# An antibody Fv against a Thoeris anti-defense 2-like protein

The target is a Thoeris anti-defense 2-like domain-containing protein from Bacilli, possibly a single domain of it.

Target sequence: MNIREAIDIALPKGKAITRKEWQKEERMLWIIPTNTSACMILLSNREPVERKLLLGWQPTAEDLQADDWVTY

Starting Fv: VH: EVQLVESGGGLVQPGGSLRLSCAASGFTSDMYLDHWVRQAPGKGLEWVAYILPRFGVISYADSVKGRFTISADTSKNTAYLQMNSLRAEDTAVYYCARTSLLLLLGIKTEESYEEDYWGQGTLVTVSS VL: DIQMTQSPSSLSASVGDRVTITCRASQSIGNILAWYQQKPGKAPKLLIYSASTLYSGVPSRFSGSRSGTDFTLTISSLQPEDFATYYCQQFYNGLLTFGQGTKVEIK

Predicted starting complex, target first:
């Protein structure tokens, strides 16, 4: 699904979204959508330490245009 | 009625090791952190580490990086803190806590769980 | 690093008094701030999260507010059971940071 559809499902339930591409490689990344000043929250299972939980995720245009979004 | 029970505290020599356990009972959501907070005698609260078991996301306070390792066994509903190279300044009561991630982030949803549970604490004393 | 400067470090008040405790964050943290109460020999208890949301079971005499990077815990009418140390706690940078604590003593 696209990112809008994934957010529509995840945001009301407080669930994460991710891209299928992100889960097939060592790029284990998740996004928690919010309507707060935290904006979109990035969770990362990768180093370095400061990037494991980050507020204010900045998507690329490719991320916004992707169709491989799923809820997690 | 979630309960957290710490175990594994005790007296240990400087340079020694201890493994703390935090056994949880009762139902919780899967969007939570398990974290350790310590309190030296007569001092304030100091966060030590957390793990988000669903994602495998881990963070440590600077004071313990490289010496402490947090882990979780979700099948046993238990979190662990492996403490190595212990120093006198690590002497404290160690609390485990389980807090919903959305609560910590201040995110309200129609299905949010308002969960913040603490154990009773376990004393770690590091002295000769 | 985000520093939380909590004030005062201690205070004495009488039953019925209005008590205020302040935390200042060294940078913007939005509303990602909680208040905890700790009594001697006991684990901390959550009072308020998201700067102003009252945790379940907490008496309504407790309230929280935010003005920019300044956060305030208010006890509207101090009760004898409110003798405790109070801590603010932030999570904005993905690390938990506690303030140094405020000890409230009942006269």
């Amino acid at each position: 699904m696209n990112i809008r559809e994934a957010i529509d499902i995840a945001l009301p339930k407080g669930k994460a979204i991710t891209r299928k591409e992100w889960q097939k490689e060592e790029r284990m990344l998740w996004i928690i959508p919010t309507n707060t000043s935290a904006c979109m929250i990035l969770l990362s299972n990768r180093e370095p330490v400061e990037r494991k939980l980050l507020l204010g995720w900045q998507p690329t245009a490719e991320d916004l245009q992707a169709d491989d979004w799923v809820t997690y | 009625e979630v309960q957290l029970v710490e175990s594994g505290g005790g007296l240990v020599q400087p340079g020694g090791s201890l493994r703390l356990s935090c056994a949880a009972s009762g139902f919780t959501s899967d969007m939570y952190l398990d974290h350790w907070v310590r309190q030296a005698p007569g001092k304030g609260l100091e966060w030590v580490a957390y793990i988000l078991p669903r994602f495998g996301v881990i963070s440590y306070a600077d004071s313990v990086k490289g010496r402490f390792t947090i882990s979780a066994d979700t099948s046993k509903n238990t979190a662990y803190l492996q403490m190595n190279s212990l120093r006198a300044e690590d002497t404290a009561v160690y609390y485990c806590a389980r807090t919903s991630l959305l609560l910590l982030l201040g995110i309200k949803t129609e299905e949010s769980y308002e969960e913040d549970y603490w154990g009773q604490g376990t004393l770690v004393t590091v002295s000769s | 690093d985000i520093q939380m400067t909590q004030s005062p470090s201690s205070l004495s008040a009488s039953v019925g008094d209005r008590v205020t405790i302040t935390c200042r964050a060294s940078q913007s943290i939005g509303n990602i701030l909680a208040w905890y109460q700790q009594k001697p020999g006991k684990a901390p208890k959550l009072l308020i999260y998201s700067a102003s949301t009252l945790y379940s079971g907490v008496p309504s005499r407790f309230s929280g507010s935010r003005s920019g990077t300044d956060f305030t815990l208010t006890i509207s009418s101090l009760q004898p059971e409110d003798f405790a140390t109070y801590y603010c706690q932030q999570f904005y940078n993905g690390l938990l940071t506690f303030g140094q604590g405020t000890k409230v003593e009942i006269k």

The site spans largely hydrophobic strand residues (A16, W30, I32, I41, L43, L53, L55, Y72), neighboring loops, and a helical edge at P12 and K13. Binder residues are always marked heavy or light, and unmarked residues are the target's. Numbering is sequential along each chain, not by an antibody scheme. All structures and outcomes here are predictions from a structural model, unverified by measurement.

Each round modifies the reference, the best design so far, beginning with the starting Fv.

## The light loops and heavy CDR-H2

Round 1 changes I to V at light position 32 and Y to N at light position 92. The isoleucine grazes A38 and L55, and the tyrosine grazes L55. The pair is predicted to be tolerated, without gain, so the reference stays. Neither smaller residue holds a contact, suggesting that those touches contribute little at this stage.

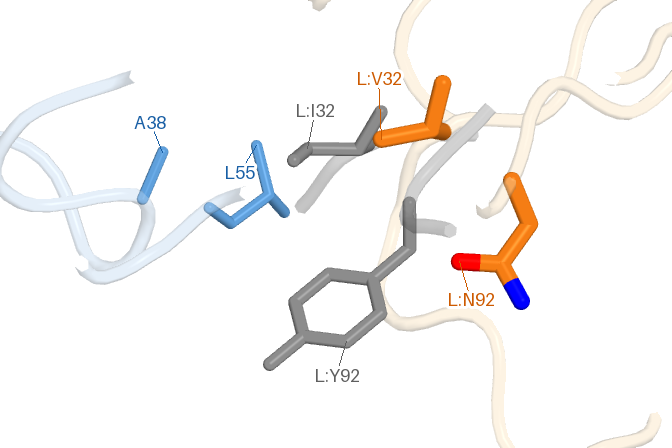
Light I32V and Y92N near A38 and L55, with old side chains gray, new ones orange and target residues blue. Only one of the repeated predictions is pictured each time, with dashes for its possible hydrogen bonds; the description keeps to bonds found in a majority of the models.

Round 2 changes R to L at heavy position 54, which rests on Y72, and E to Q at heavy position 111, which rests on K13. The modelled interaction gets weaker. Both contacts persist, so the cause may be the lost charges.

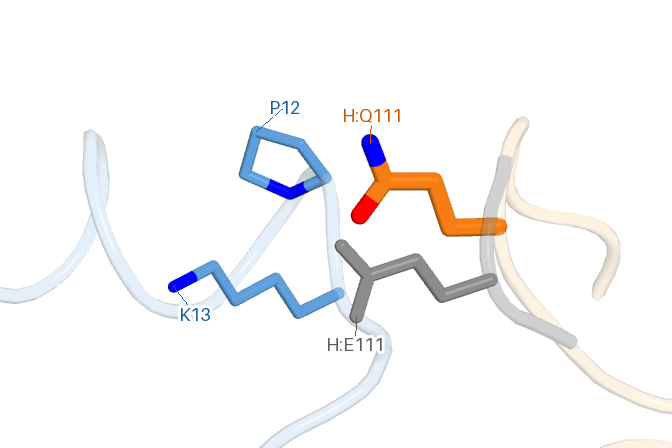
Heavy E111Q beside target P12 and K13.

Round 3 changes S to V at heavy position 59 and L to I at light position 95, neither in steady contact. This is predicted to improve binding and becomes the reference. Heavy V59 lies against V49 and K52, while light I95 brushes V49. Added nonpolar contact with this loop probably helps.

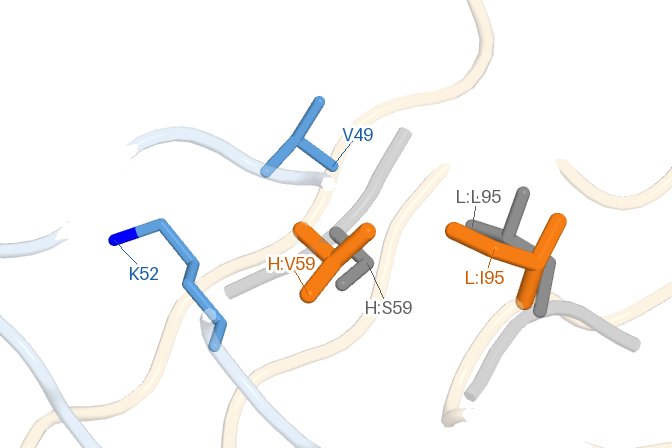
Heavy S59V and light L95I near target V49 and K52.

Round 4 changes L to R at heavy position 52, which grazes L43, and T to I at heavy position 109, which meets K13 and G14. The pair is predicted to be severely damaging. No reliable pose emerges, so a penalty for placing charge beside hydrophobic L43 is only a guess.

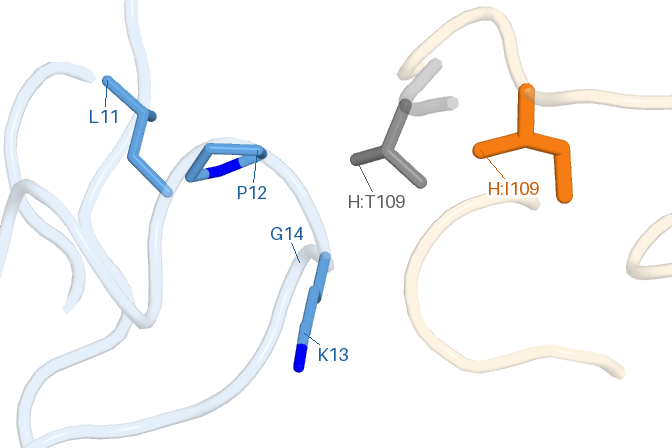
Heavy T109I, laid onto the earlier design's pose, beside target L11 through G14.

Round 5 changes V to L at heavy position 57, which contacts N45 and K52, and G to A at light position 94, which skims L53. The result is computed to be favorable, and both substitutions carry forward. Heavy L57 adds L43 and S44, and light A94 lightly touches V49 and L53. Leucine's longer reach plausibly fills space that valine leaves open.

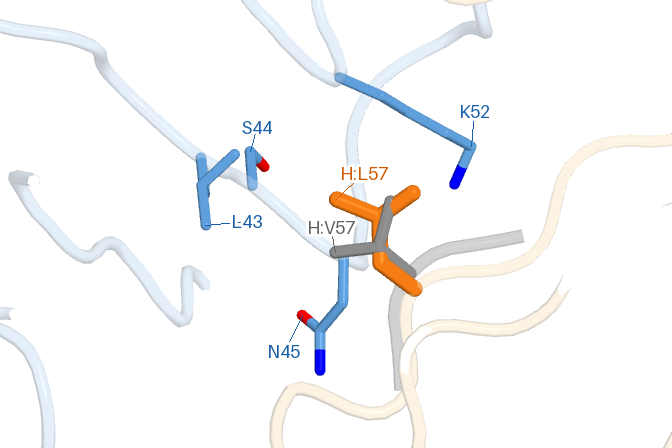
Heavy V57L among target L43, S44, N45 and K52.

## The strand face and its flanking loops

Round 6 changes L to M at heavy position 102, against G14, and S to D at heavy position 112, just touching K13. Predicted binding is about the same, and neither is kept. Heavy M102 additionally reaches I32, to no evident benefit, and heavy D112 has no lasting contact.

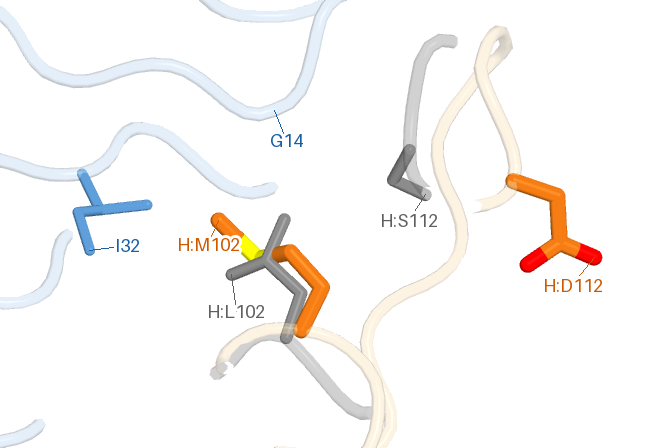
Heavy L102M and S112D with target G14 and I32.

Round 7 changes M to F at heavy position 31, which sits on I32, and V to S at heavy position 59, which sits on V49. The variant is expected to be a much weaker binder. Heavy F31 contacts K15, A16 and I32, while heavy S59 hardly reaches V49. The rigid ring may fit poorly despite its extra contacts, compounding the lost valine packing.

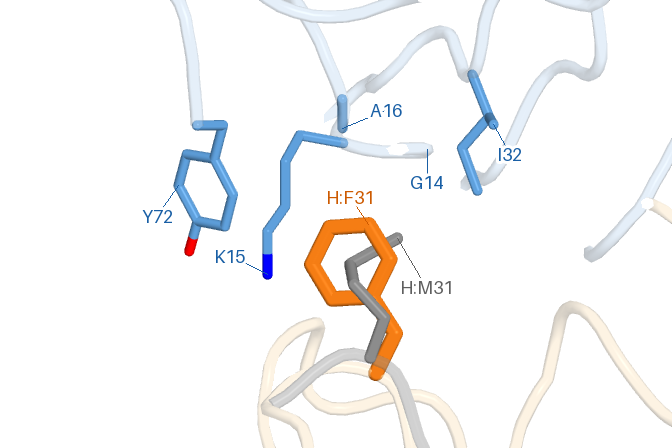
Heavy M31F near target K15, A16 and I32.

Round 8 changes F to Y at heavy position 55 and S to V at heavy position 112. The phenylalanine nestles among A16, W30, L43 and Y72, with a backbone hydrogen bond to N45; the serine grazes K13. The pair is computed to be strongly unfavorable. Heavy Y55 stays in the pocket but hydrogen bonds to the Y72 backbone instead, and heavy V112 skims G14. Heavy R54 loses its backbone hydrogen bond to Y72, and heavy L57 loses S44 and N45. Accommodating a hydroxyl in this nonpolar pocket probably disturbs the loop.

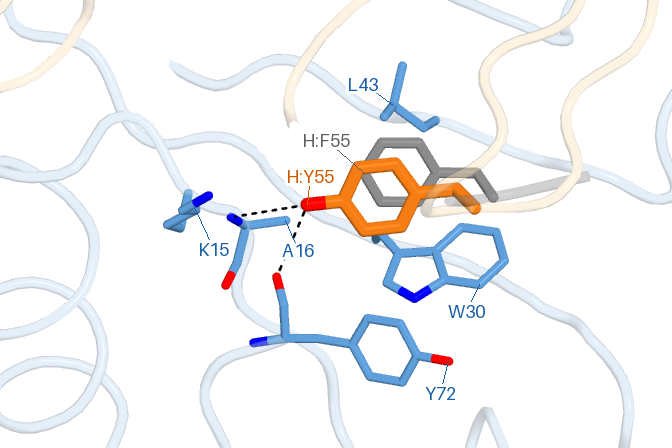
Heavy F55Y among target A16, W30, L43 and Y72.

Round 9 changes D to E at heavy position 30, salt-bridged to K15, and L to V at heavy position 57, which covers L43, S44, N45 and K52. This is predicted to impair binding. The salt bridge disappears and heavy V57 retains only N45 and K52. Either loss could outweigh the new contacts of heavy V59 with K52 and heavy T109 with P12.

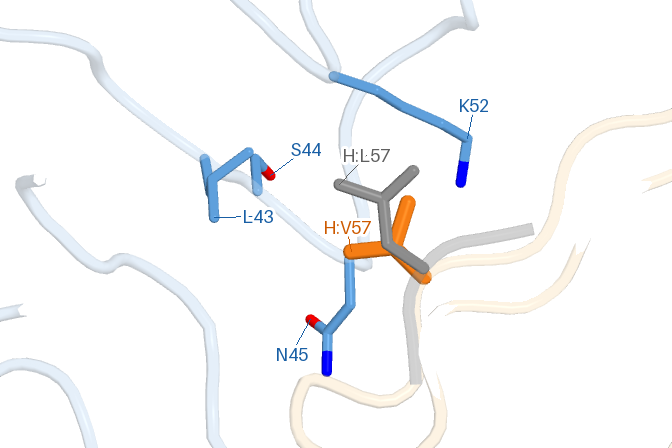
Heavy L57V beside target L43, S44, N45 and K52.

Round 10 again changes L to V at heavy position 57, now with V to S at heavy position 59, the partner of V49. The modelled interaction weakens. Heavy V57 gives up L43 and S44, heavy S59 only brushes V49, and heavy F55 loses its N45 hydrogen bond. Heavy L52 gains packing against L43 and heavy I58 a backbone hydrogen bond to K52, apparently too little to compensate.

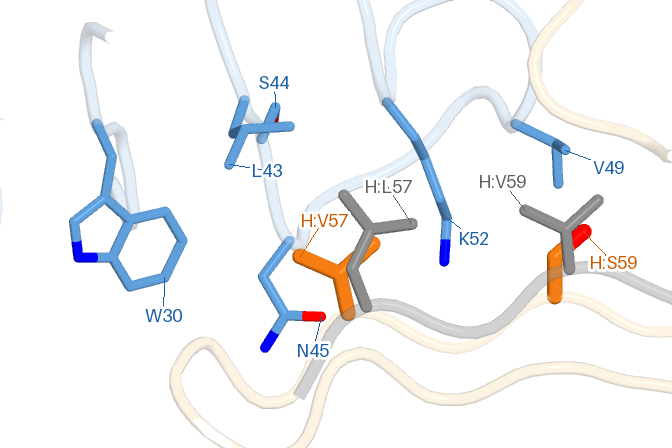
Heavy L57V and V59S near target L43, S44, N45, V49 and K52.

Round 11 changes S to R at heavy position 112, at the fringe of K13, and F to M at light position 91, which leans on L53. The pair is computed to be neutral and is not kept. Heavy R112 finds no steady partner and light M91 only skims L53, a loss perhaps offset as light I95 settles onto V49.

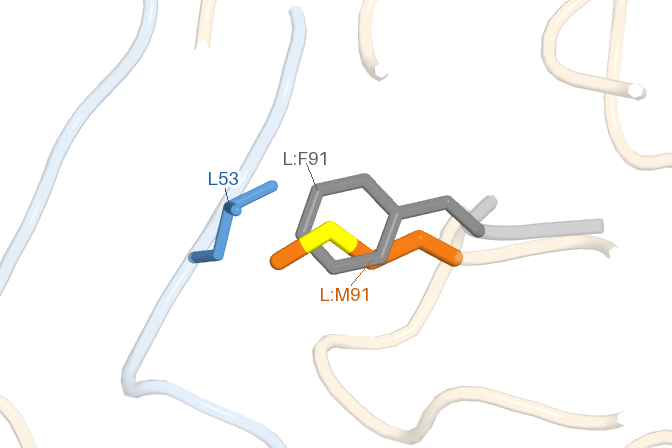
Light F91M beside target L53.

Round 12 changes S to F at heavy position 29, which has no stable contact, and V to S at heavy position 59, against V49. The result is computed to be unfavorable. Heavy F29 stays unengaged and heavy S59 scarcely meets V49. Light A94 gains packing against L53, but heavy F55 loses its N45 hydrogen bond and heavy T109 loses G14. All three variants restoring this serine fare worse, which implicates it without isolating it.

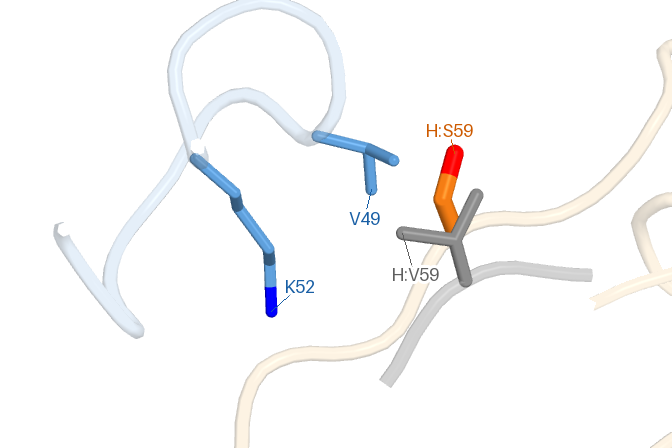
Heavy V59S near target V49 and K52.

## Heavy CDR-H3 and the light-chain edge

Round 13 changes T to Y at heavy position 109, against G14, and S to W at heavy position 112, grazing K13. The pair is predicted to be tolerated, leaving the reference unchanged. Heavy Y109 meets L11, and heavy W112 still only grazes K13. Heavy E110 loses its backbone hydrogen bond with P12, while light I95 gains packing against V49. This edge seems to have room for bulk without rewarding it.

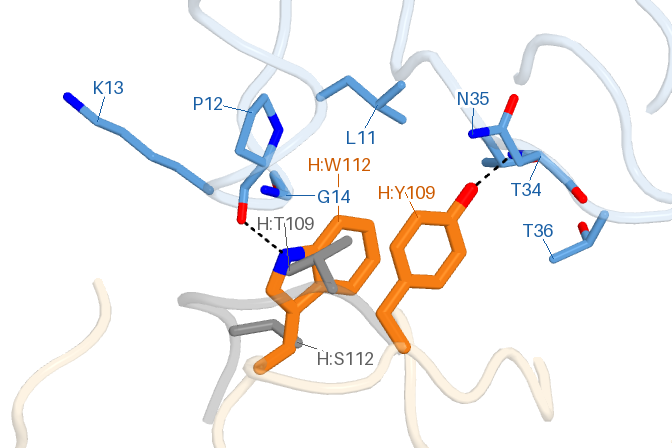
Heavy T109Y and S112W near target L11 through G14.

Round 14 changes L to W at heavy position 105, which just reaches I41 and L53, and G to I at light position 30, which lacks steady contact. The pair is predicted to be advantageous and becomes the reference. Heavy W105 spans I32, I41 and L53, light I30 meets S37, and light I32 settles on L55. Heavy T109 shifts from G14 to P12, heavy V59 loses its V49 packing, and heavy E110 loses its P12 hydrogen bond. Fuller coverage of the hydrophobic strands likely outweighs those losses.

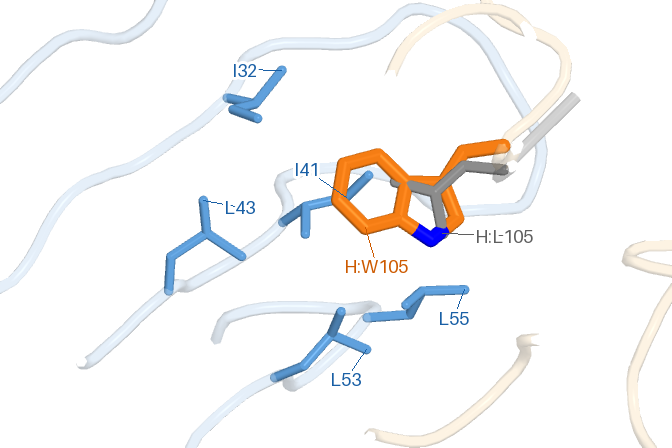
Heavy L105W near target I32, I41 and L53.

Round 15 changes G to A at heavy position 56, which skims N45, and T to V at heavy position 109, which rests on P12. The modelled interaction holds about level, so the reference stands. Heavy A56 still skims N45. Heavy V109 adds K13 while light I32 loses L55, possibly an even trade.

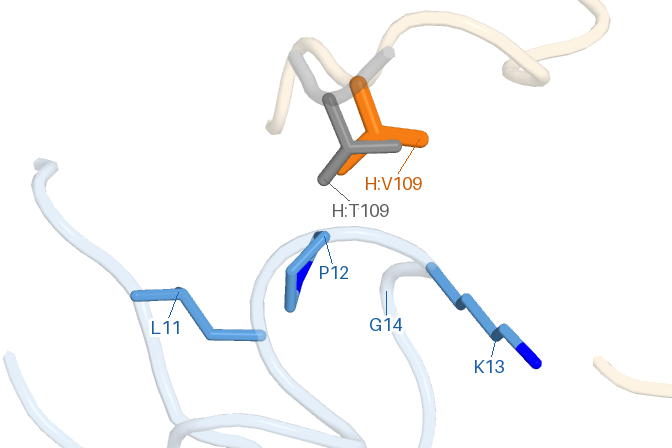
Heavy T109V beside target P12 and K13.

Round 16 changes D to W at heavy position 30, the partner of K15, and W to F at heavy position 105, which covers I32, I41 and L53. The variant is expected to be a weaker binder. Heavy W30 holds no contact, heavy F105 trades I32 for L55, and light I32 loses L55. The missing salt bridge, the smaller ring or both may be responsible, despite heavy V59 regaining V49 and heavy T109 reaching K13.

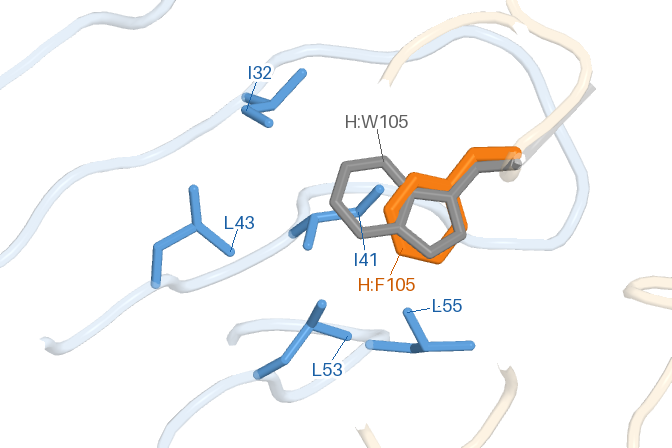
Heavy W105F near target I32, I41, L53 and L55.

Round 17 changes L to F at heavy position 102, against G14, and Y to D at light position 92, now against L55. The pair is predicted to be damaging. Heavy F102 keeps G14, but light D92 hardly touches L55. Although light I30 gains L55 and heavy V59 regains V49, a carboxylate probably suits this nonpolar patch poorly. The bulkier heavy F102 may also contribute.

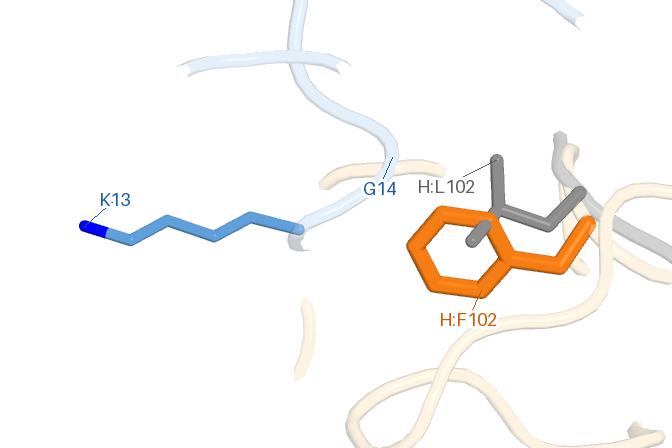
Heavy L102F beside target K13 and G14.

Round 18 changes E to D at heavy position 110, which brushes P12, and I to L at light position 30, which lies on S37. Predicted binding is essentially unchanged, and neither is adopted. Both contacts persist, as seems reasonable for conservative substitutions.

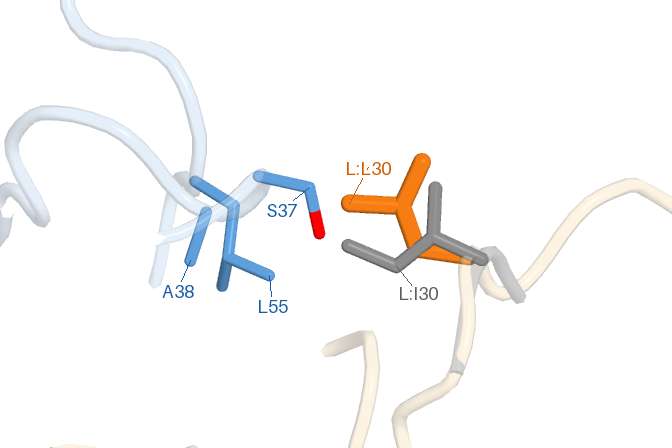
Light I30L near target S37, A38 and L55.

## The whole interface

The best design is the round 14 reference, expected to be a far stronger binder than the start. It carries heavy V57L, S59V and L105W with light G30I, G94A and L95I. These arrive in pairs, so none earns sole credit.

Final Fv: VH: EVQLVESGGGLVQPGGSLRLSCAASGFTSDMYLDHWVRQAPGKGLEWVAYILPRFGLIVYADSVKGRFTISADTSKNTAYLQMNSLRAEDTAVYYCARTSLLLLWGIKTEESYEEDYWGQGTLVTVSS VL: DIQMTQSPSSLSASVGDRVTITCRASQSIINILAWYQQKPGKAPKLLIYSASTLYSGVPSRFSGSRSGTDFTLTISSLQPEDFATYYCQQFYNAILTFGQGTKVEIK

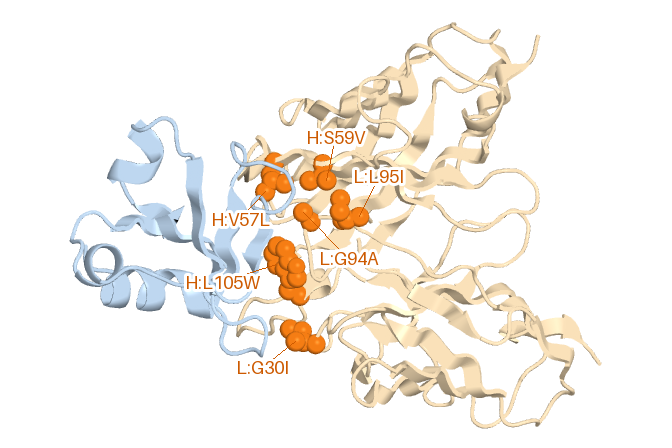
The final complex, with the target pale blue, the binder pale orange and side chains that differ from the start as orange spheres.

The predictions favor broad hydrophobic coverage of the strands: phenylalanine at heavy 55 in the A16, W30, L43 and Y72 pocket, leucine at heavy 57 reaching L43, and tryptophan at heavy 105 across I32, I41 and L53. They also favor an aliphatic residue at light 30 against S37, and valine over serine at heavy 59, although its V49 packing is absent from the final model. Around this core, they support keeping heavy D30 paired with K15, heavy R54 on Y72, heavy E111 on K13 and light Y92 on L55. Heavy 112 accepts varied side chains.

Judging from paired substitutions, the predictions argue against a hydroxyl at heavy 55, an aromatic ring at heavy 31, shorter side chains at heavy 57 and 59, and charge beside the target's leucines at heavy 52 or light 92.